Designing a minibinder for a MarR-type helix-turn-helix protein

A binder for this site must cover exposed hydrocarbon and aromatic side chains while accommodating the charged ones that lie among them. Burying a nonpolar surface is generally favorable, but burying a charge without a partner is costly. The target is an HTH marR-type domain-containing protein from Bacillota, and the binder is a 64-residue protein of three helices. Every structure and binding outcome described here comes from computation, and none has been measured.

Target sequence: MENSLKQKKICDLIASMERMRRAQKTMRSKHTHDGPIFPLIEFANACGDDSVPISKLAEVFGVSAAAATQFITKMSMHGYVVREENPQDRRQVMVRISEKGKATVKEAQAEFMETMSGLLDYLGEEDSLKMNAIIEKIAEYFNQGKQEQHEKENKA

Starting binder sequence: SPKMEAALAKAFKVAAALIFYPPSPKYDKELDRLYKELREAVLNNDEEKIEEVEQEMKEILFNS

Predicted structure:
Amino acid sequence: MENSLKQKKICDLIASMERMRRAQKTMRSKHTHDGPIFPLIEFANACGDDSVPISKLAEVFGVSAAAATQFITKMSMHGYVVREENPQDRRQVMVRISEKGKATVKEAQAEFMETMSGLLDYLGEEDSLKMNAIIEKIAEYFNQGKQEQHEKENKA
Amino acid sequence: SPKMEAALAKAFKVAAALIFYPPSPKYDKELDRLYKELREAVLNNDEEKIEEVEQEMKEILFNS
């Protein structure tokens, strides 16, 4: 019964997330970018302008090497990334963000900031501070888990 | 279970990303179905289904 109540609360959270996704329809029609924008942003945040092997991107995306290759191919088709040879191992394929890719990331980040600014204006100062306080509590919870894991590994 | 917790964490991550990086509207019906299936899988404690839904959502997020 208590587990069933927890499952219901998790389901309610997912339903609220769905309502937020649906509510963004107007913004989507205004700011839709062509192609796979999310993995491009993840690439830029993790690697900057660096040329990196596909294995690094698989790690960043949290996917298999095969899936990472598929996403890289799609980004390359849209002109967002460039494949390069590793000068120290010509069999290894390296990937970096193109100039078009960097410009696209900047545009997407600016659109996200515009949306967040509008959200914060709507919430007002008091509710924005409450939201930030909740986010900080969530971060503290995860940091406690990381400290406990780190301490266990060090004591072994 | 650790397998259930891992599946749920991945699913929450992708579900949240779809809010802030919404894909093309042509995926709206498919996403509506996937969010419903995710809720049902959580209610049924069906970790394999949660993983399946997460992968489908991730495909949409990463390909759009």

In the starting model, the binder's first two helices lie against a target helix bearing Ile10, Ile14 and Met17, followed by the charged Glu18, Arg21 and Arg22. The binder's third helix reaches a second patch around target Phe38. All mutations are in the binder, and each mutant is made from, and compared with, the best design so far.

From what the model says, p.Tyr27Asp likely enhances binding. Neither side chain at this position in the second helix makes a steady contact with the target, and the binder loses its contacts from Tyr35 to target Met17 and from Asn63 to target Lys74. The contacts therefore do not explain the gain. Aspartate might stabilize the start of its helix or complement the target's nearby arginines from a distance. Asp27 is carried forward.

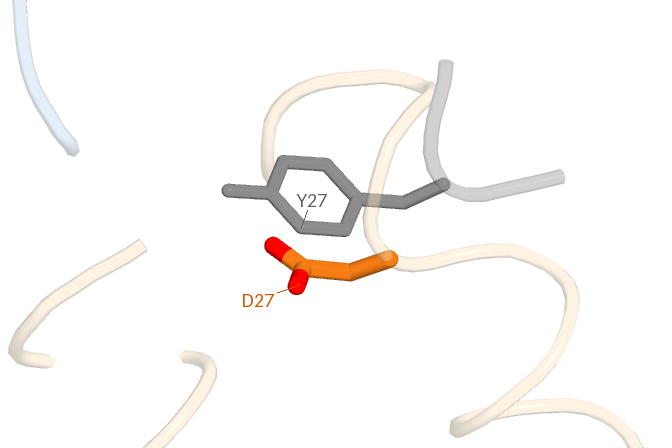
The p.Tyr27Asp site, with no target residue near enough to draw; in the close-ups, the old side chain is gray, the new one orange and target residues blue. Here and below, any dashes link polar atoms that lie close in one sampled model; the description keeps to bonds found in a majority of the models.

The mutant p.Ala9Asp + p.Arg39Ile is predicted to be affinity-reducing. Position 9, in the first helix, has no steady target contact before or after. In the second helix, Arg39 lies against target Ile14 and Ala15 and forms a salt bridge with Glu18. Isoleucine retains the nonpolar contacts and adds target Cys11, but cannot pair with a carboxylate. The missing salt bridge is a plausible cause, although Asp9 may contribute. Neither mutation is kept.

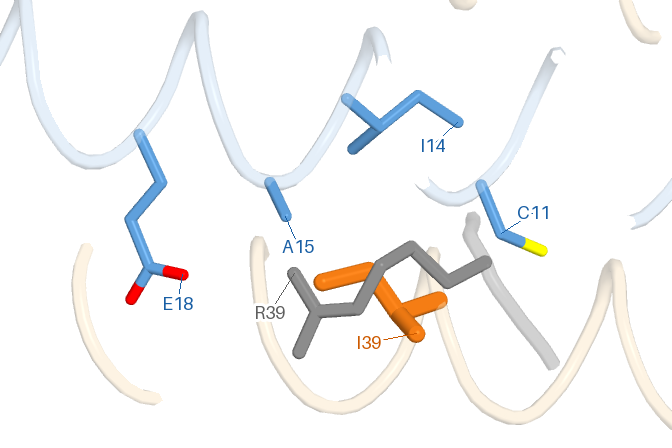
The p.Arg39Ile mutation beside target Cys11, Ile14, Ala15 and Glu18.

Set against the best design so far, p.Phe62Gly underperforms it by a wide margin in predicted binding. The ring of Phe62, in the third helix, rests against target Phe38, Pro39 and Phe61. Glycine has no side chain and only grazes target Pro36, Pro39 and Phe71. In this background, uncovering the aromatic patch appears costly, and the mutant is set aside.

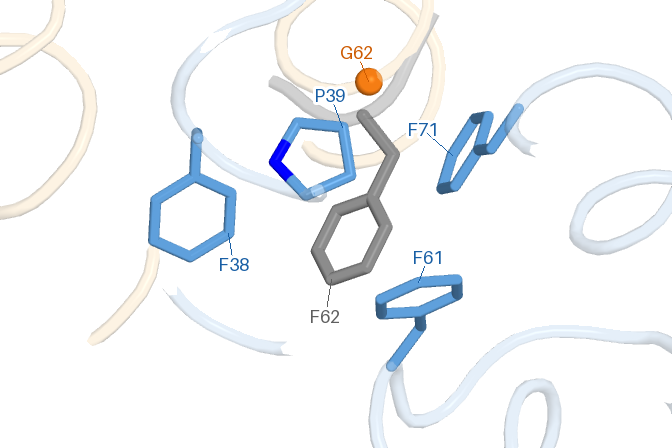
The p.Phe62Gly mutation with target Phe38, Pro39, Phe61 and Phe71.

With p.Ala16Leu + p.Asn45Gly, the binder likely ranks below the best design so far in affinity. Leu16, in the first helix, makes fuller contact with target Met17 than alanine does. In the loop after the second helix, however, Gly45 gives up the asparagine's hydrogen bond to target Gln7, and nearby binder Val42 loses touch with target Cys11. This end of the interface may loosen, but the two effects cannot be separated. Both mutations are dropped.

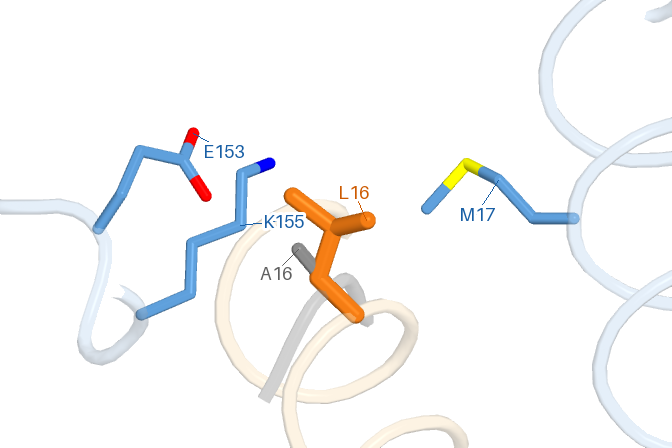
The p.Ala16Leu mutation with target Met17, Glu153 and Lys155.

With p.Tyr21Phe in place, predicted binding falls. Both rings, projecting from the loop after the first helix, lie against target Phe38 and Ile41, so the contacts offer no explanation. The only chemical difference is the hydroxyl group, which may suit a partly solvated position. Tyr21 stays.

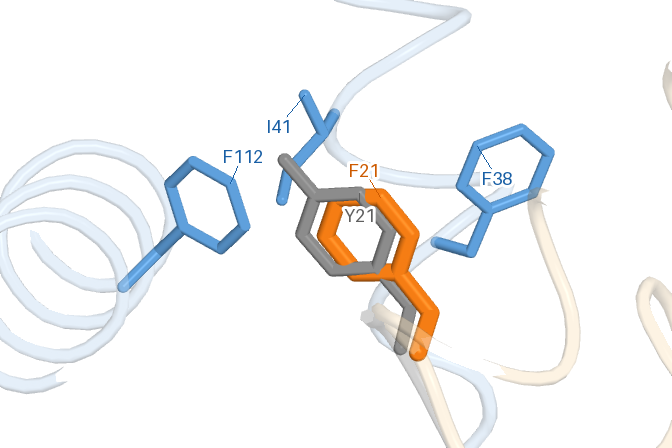
The p.Tyr21Phe mutation with target Phe38, Ile41 and Phe112.

Were the binder to take on p.Ser64Asp, the expected result would be a loss of binding. Serine and aspartate alike only brush target Gly35 and Pro36 from the binder's C-terminus, while distant binder Val42 loses its side-chain contact with target Gln7. The added charge finds no partner, but the contacts give no clear cause for the loss. Ser64 is retained.

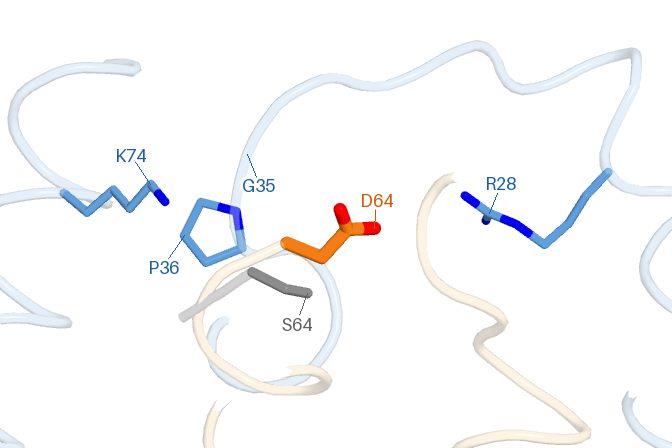
The p.Ser64Asp mutation with target Arg28, Gly35, Pro36 and Lys74.

According to the model, p.Phe12Ser + p.Phe62Val likely diminishes binding greatly. Phe12, in the first helix, spans target Ile10, Leu13, Ile14 and Met17, while Phe62 covers the patch around target Phe38. The mutant cannot be placed reliably on the target, so its new contacts are unknown. Shrinking both rings probably weakens two separate nonpolar footholds, in unknown proportions. Neither mutation is adopted.

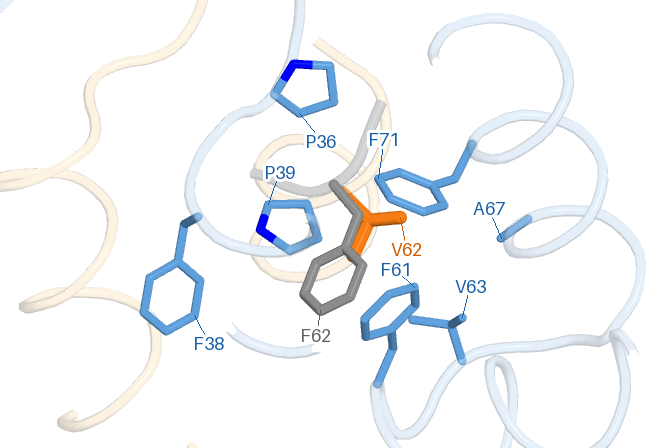
The p.Phe62Val mutation with target Pro36, Phe38, Pro39, Phe61, Val63, Ala67 and Phe71.

The mutant p.Phe12Thr is classed by the prediction as affinity-reducing. Threonine still reaches target Met17 but no longer Ile10, Leu13 or Ile14. Binder Tyr35 regains contact with target Met17, apparently without making up the difference. This single mutation suggests that position 12 needs a large nonpolar side chain to bridge successive turns of the target helix. Phe12 remains.

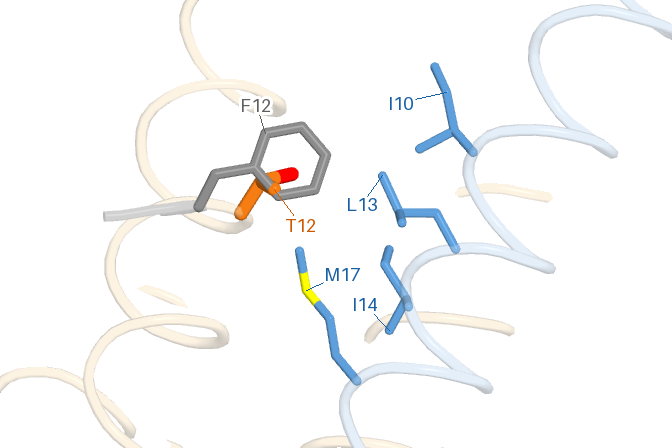
The p.Phe12Thr mutation with target Ile10, Leu13, Ile14 and Met17.

Compared with the best design so far, p.Ala15Leu outperforms it in modelled binding. Alanine, one helical turn beyond binder Phe12, touches only target Met17, whereas leucine also reaches Ile14. Elsewhere, binder Pro22 gains contact with target Gln24, Asp28 gains a salt bridge with target Arg22, and Arg39 loses contact with target Ala15. The larger side chain probably fills spare room over the nonpolar strip. Leu15 joins Asp27 in the design.

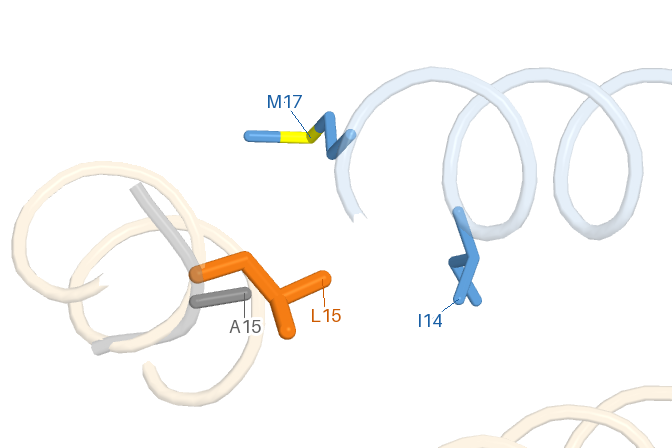
The p.Ala15Leu mutation with target Ile14 and Met17.

With p.Arg39Lys, the binder likely ranks alongside the best design so far in affinity. Lysine reproduces the arginine's contacts with target Cys11 and Ile14 and its salt bridge with Glu18, although binder Asp28 loses its bridge to target Arg22. A positive charge on a long aliphatic stem seems sufficient here, consistent with the decline in the Ile39 double mutant. With no predicted advantage to lysine, Arg39 stays.

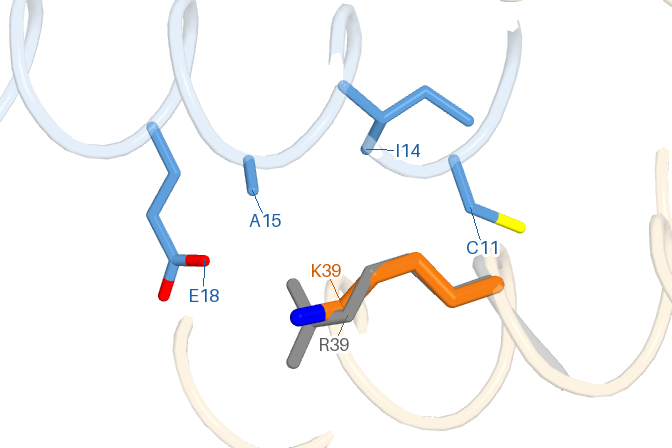
The p.Arg39Lys mutation with target Cys11, Ile14, Ala15 and Glu18.

With p.Leu15Arg in place, computed binding falls steeply. Leucine sits against target Ile14 and Met17, and the arginine mutant yields no trustworthy bound structure. Those nonpolar neighbors could not compensate a guanidinium group for losing its water. The predicted order of leucine, then alanine, then arginine suggests that bulk helps here when it is hydrophobic. Leu15 is kept.

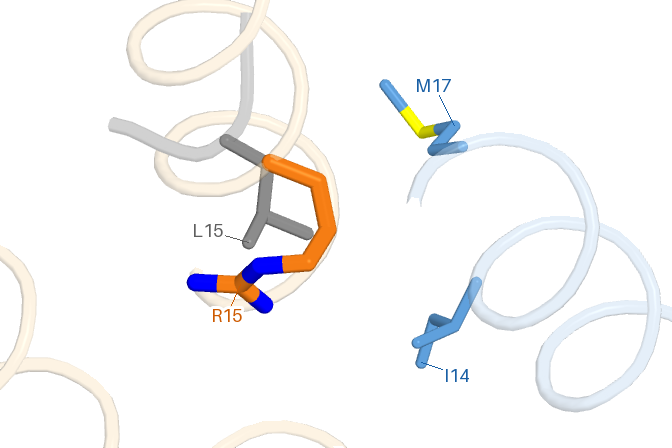
The p.Leu15Arg mutation with target Ile14 and Met17.

Were the binder to take on p.Phe20Met + p.Phe62Gly, the predicted result would be an improvement in binding. Met20, at the end of the first helix, preserves the phenylalanine's contact with target Phe112. Binder Gly62 trades close contact with target Phe38, Pro39, Phe61 and Phe71 for slight contact with Pro36, Phe38, Pro39, Phe71 and Lys74.

The contacts do not account for this gain, and p.Phe62Gly alone was strongly unfavorable in the earlier prediction. The flexible methionine, or the Leu15 acquired since, may let the binder settle in a way that makes the ring dispensable. No mutant isolates Met20, so neither mutation can be given the credit. Both are carried forward.

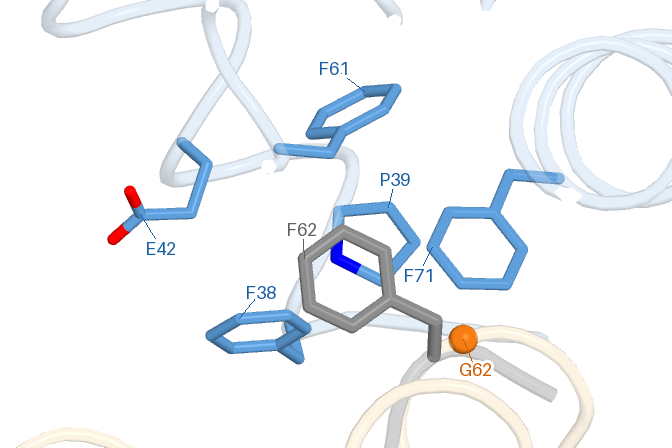
The p.Phe62Gly mutation with target Phe38, Pro39, Glu42, Phe61 and Phe71.

The model indicates that p.Pro22Gly + p.Leu61Phe likely diminishes binding severely. Pro22, in the first loop, touches target Gln24 and Arg28, and Leu61, in the third helix, touches target Phe38. No dependable arrangement of the complex emerges for the mutant. Glycine may slacken a loop that proline holds rigid, or the new ring may crowd target Phe38. Both mutations are discarded.

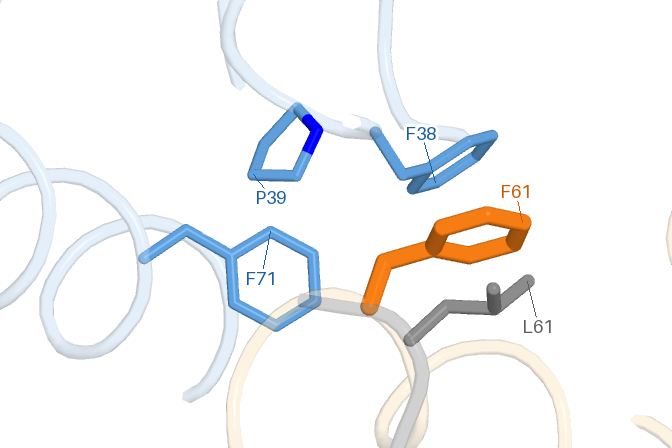
The p.Leu61Phe mutation, laid onto the earlier design's pose, with target Phe38, Pro39 and Phe71.

The mutant p.Glu5Gln + p.Val42Ala is computed to be strongly affinity-reducing. Glu5, in the first helix, has no steady target contact, and glutamine only skims target Lys6 and Tyr141. Val42, in the second helix, fits against target Gln7, Ile10 and Cys11 and makes a hydrogen bond to Gln7 through its backbone. Alanine loses that bond and hardly reaches these residues.

The disturbance spreads: binder Phe12, Leu15 and Ala17 lose contact with target Ile10, Ile14 and Phe38, respectively, although Tyr35 picks up target Met17. Valine may help seat the whole binder, but an effect of Gln5 cannot be excluded. Neither mutation is retained.

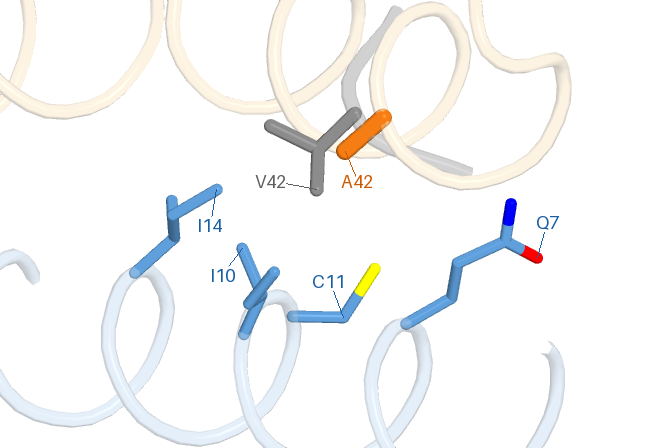
The p.Val42Ala mutation with target Gln7, Ile10, Cys11 and Ile14.

Relative to the best design so far, p.Lys29Pro underperforms it badly in predicted binding. Lys29 has no steady target contact, yet the mutant has no credible bound model. Proline lacks the amide hydrogen used in helical hydrogen bonding and restricts the backbone. It may distort the second helix between binder Asp28 and Asp32, which pair with the target's arginines. Lys29 stays.

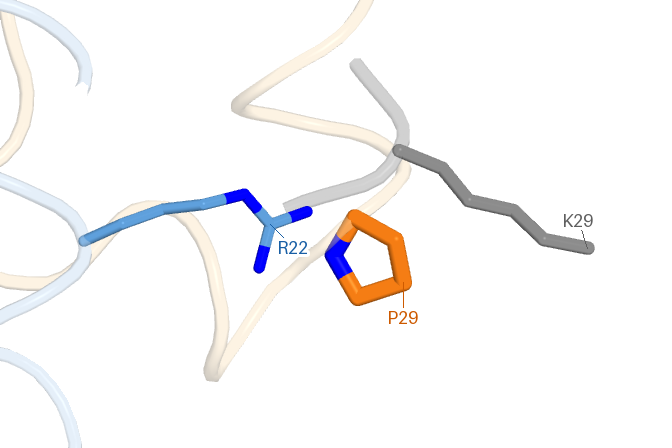
The p.Lys29Pro mutation, laid onto the earlier design's pose, with target Arg22.

With p.Leu38Glu + p.Gln55Thr, the binder likely ranks far below the best design so far in affinity. Leu38, in the second helix, meets target Ile14. Gln55, in the third, touches target Val63 and hydrogen-bonds to the backbone of target Gly62. The mutant's position on the target is too uncertain to assign contacts. Glutamate would bring a charge to the nonpolar strip, and threonine may be too short for the hydrogen bond, so either could be responsible. Neither is kept.

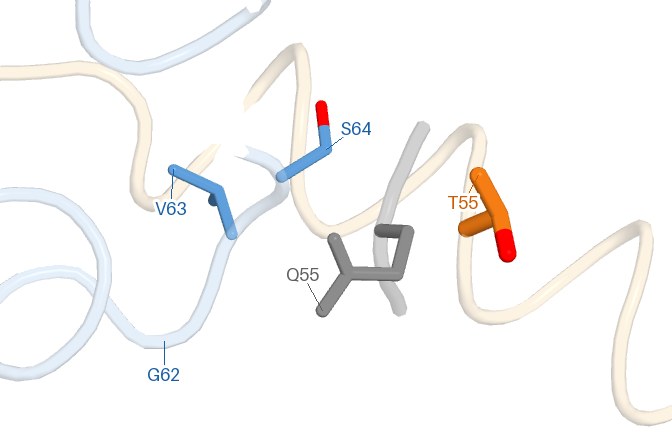
The p.Gln55Thr mutation, laid onto the earlier design's pose, with target Gly62, Val63 and Ser64.

The best design overall is p.Ala15Leu + p.Phe20Met + p.Tyr27Asp + p.Phe62Gly. It is predicted to bind far better than the starting design, and its interface is modelled with confidence.

Final binder sequence: SPKMEAALAKAFKVLAALIMYPPSPKDDKELDRLYKELREAVLNNDEEKIEEVEQEMKEILGNS

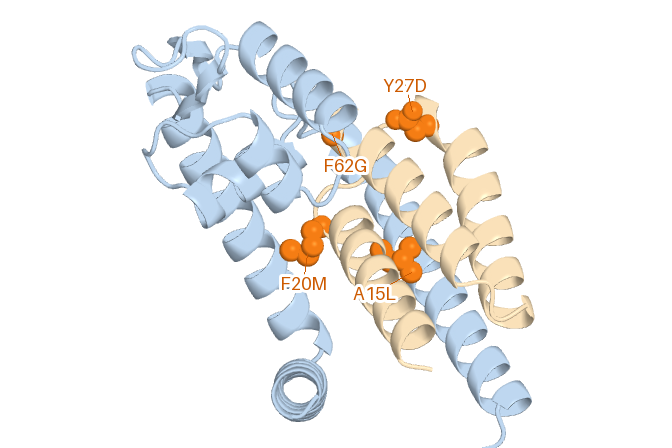
The final complex, with the target in pale blue, the binder in pale orange and the side chains that differ from the start as orange spheres.

The predictions favor, above all, nonpolar coverage of target Ile10, Leu13, Ile14 and Met17. Single mutants support a large ring at binder position 12 and leucine at 15, while the modelled contacts and double mutants suggest keeping Leu38 and Val42. Beside this strip, the models pair arginine or lysine at binder position 39 with target Glu18, binder Asp28 and Asp32 with target Arg21 and Arg22, and binder Asn45 with target Gln7.

Around target Phe38, the predictions favor tyrosine over phenylalanine at binder position 21, and the best design retains Pro22, Gln55 and Leu61. Glycine at binder position 62 is favored only in the design that also has Leu15 and Met20, and Asp27 is favored without any steady target contact. The changes to avoid, on this computed evidence, are charge against the nonpolar strip, smaller side chains over it, aspartate at position 64 and proline at position 29.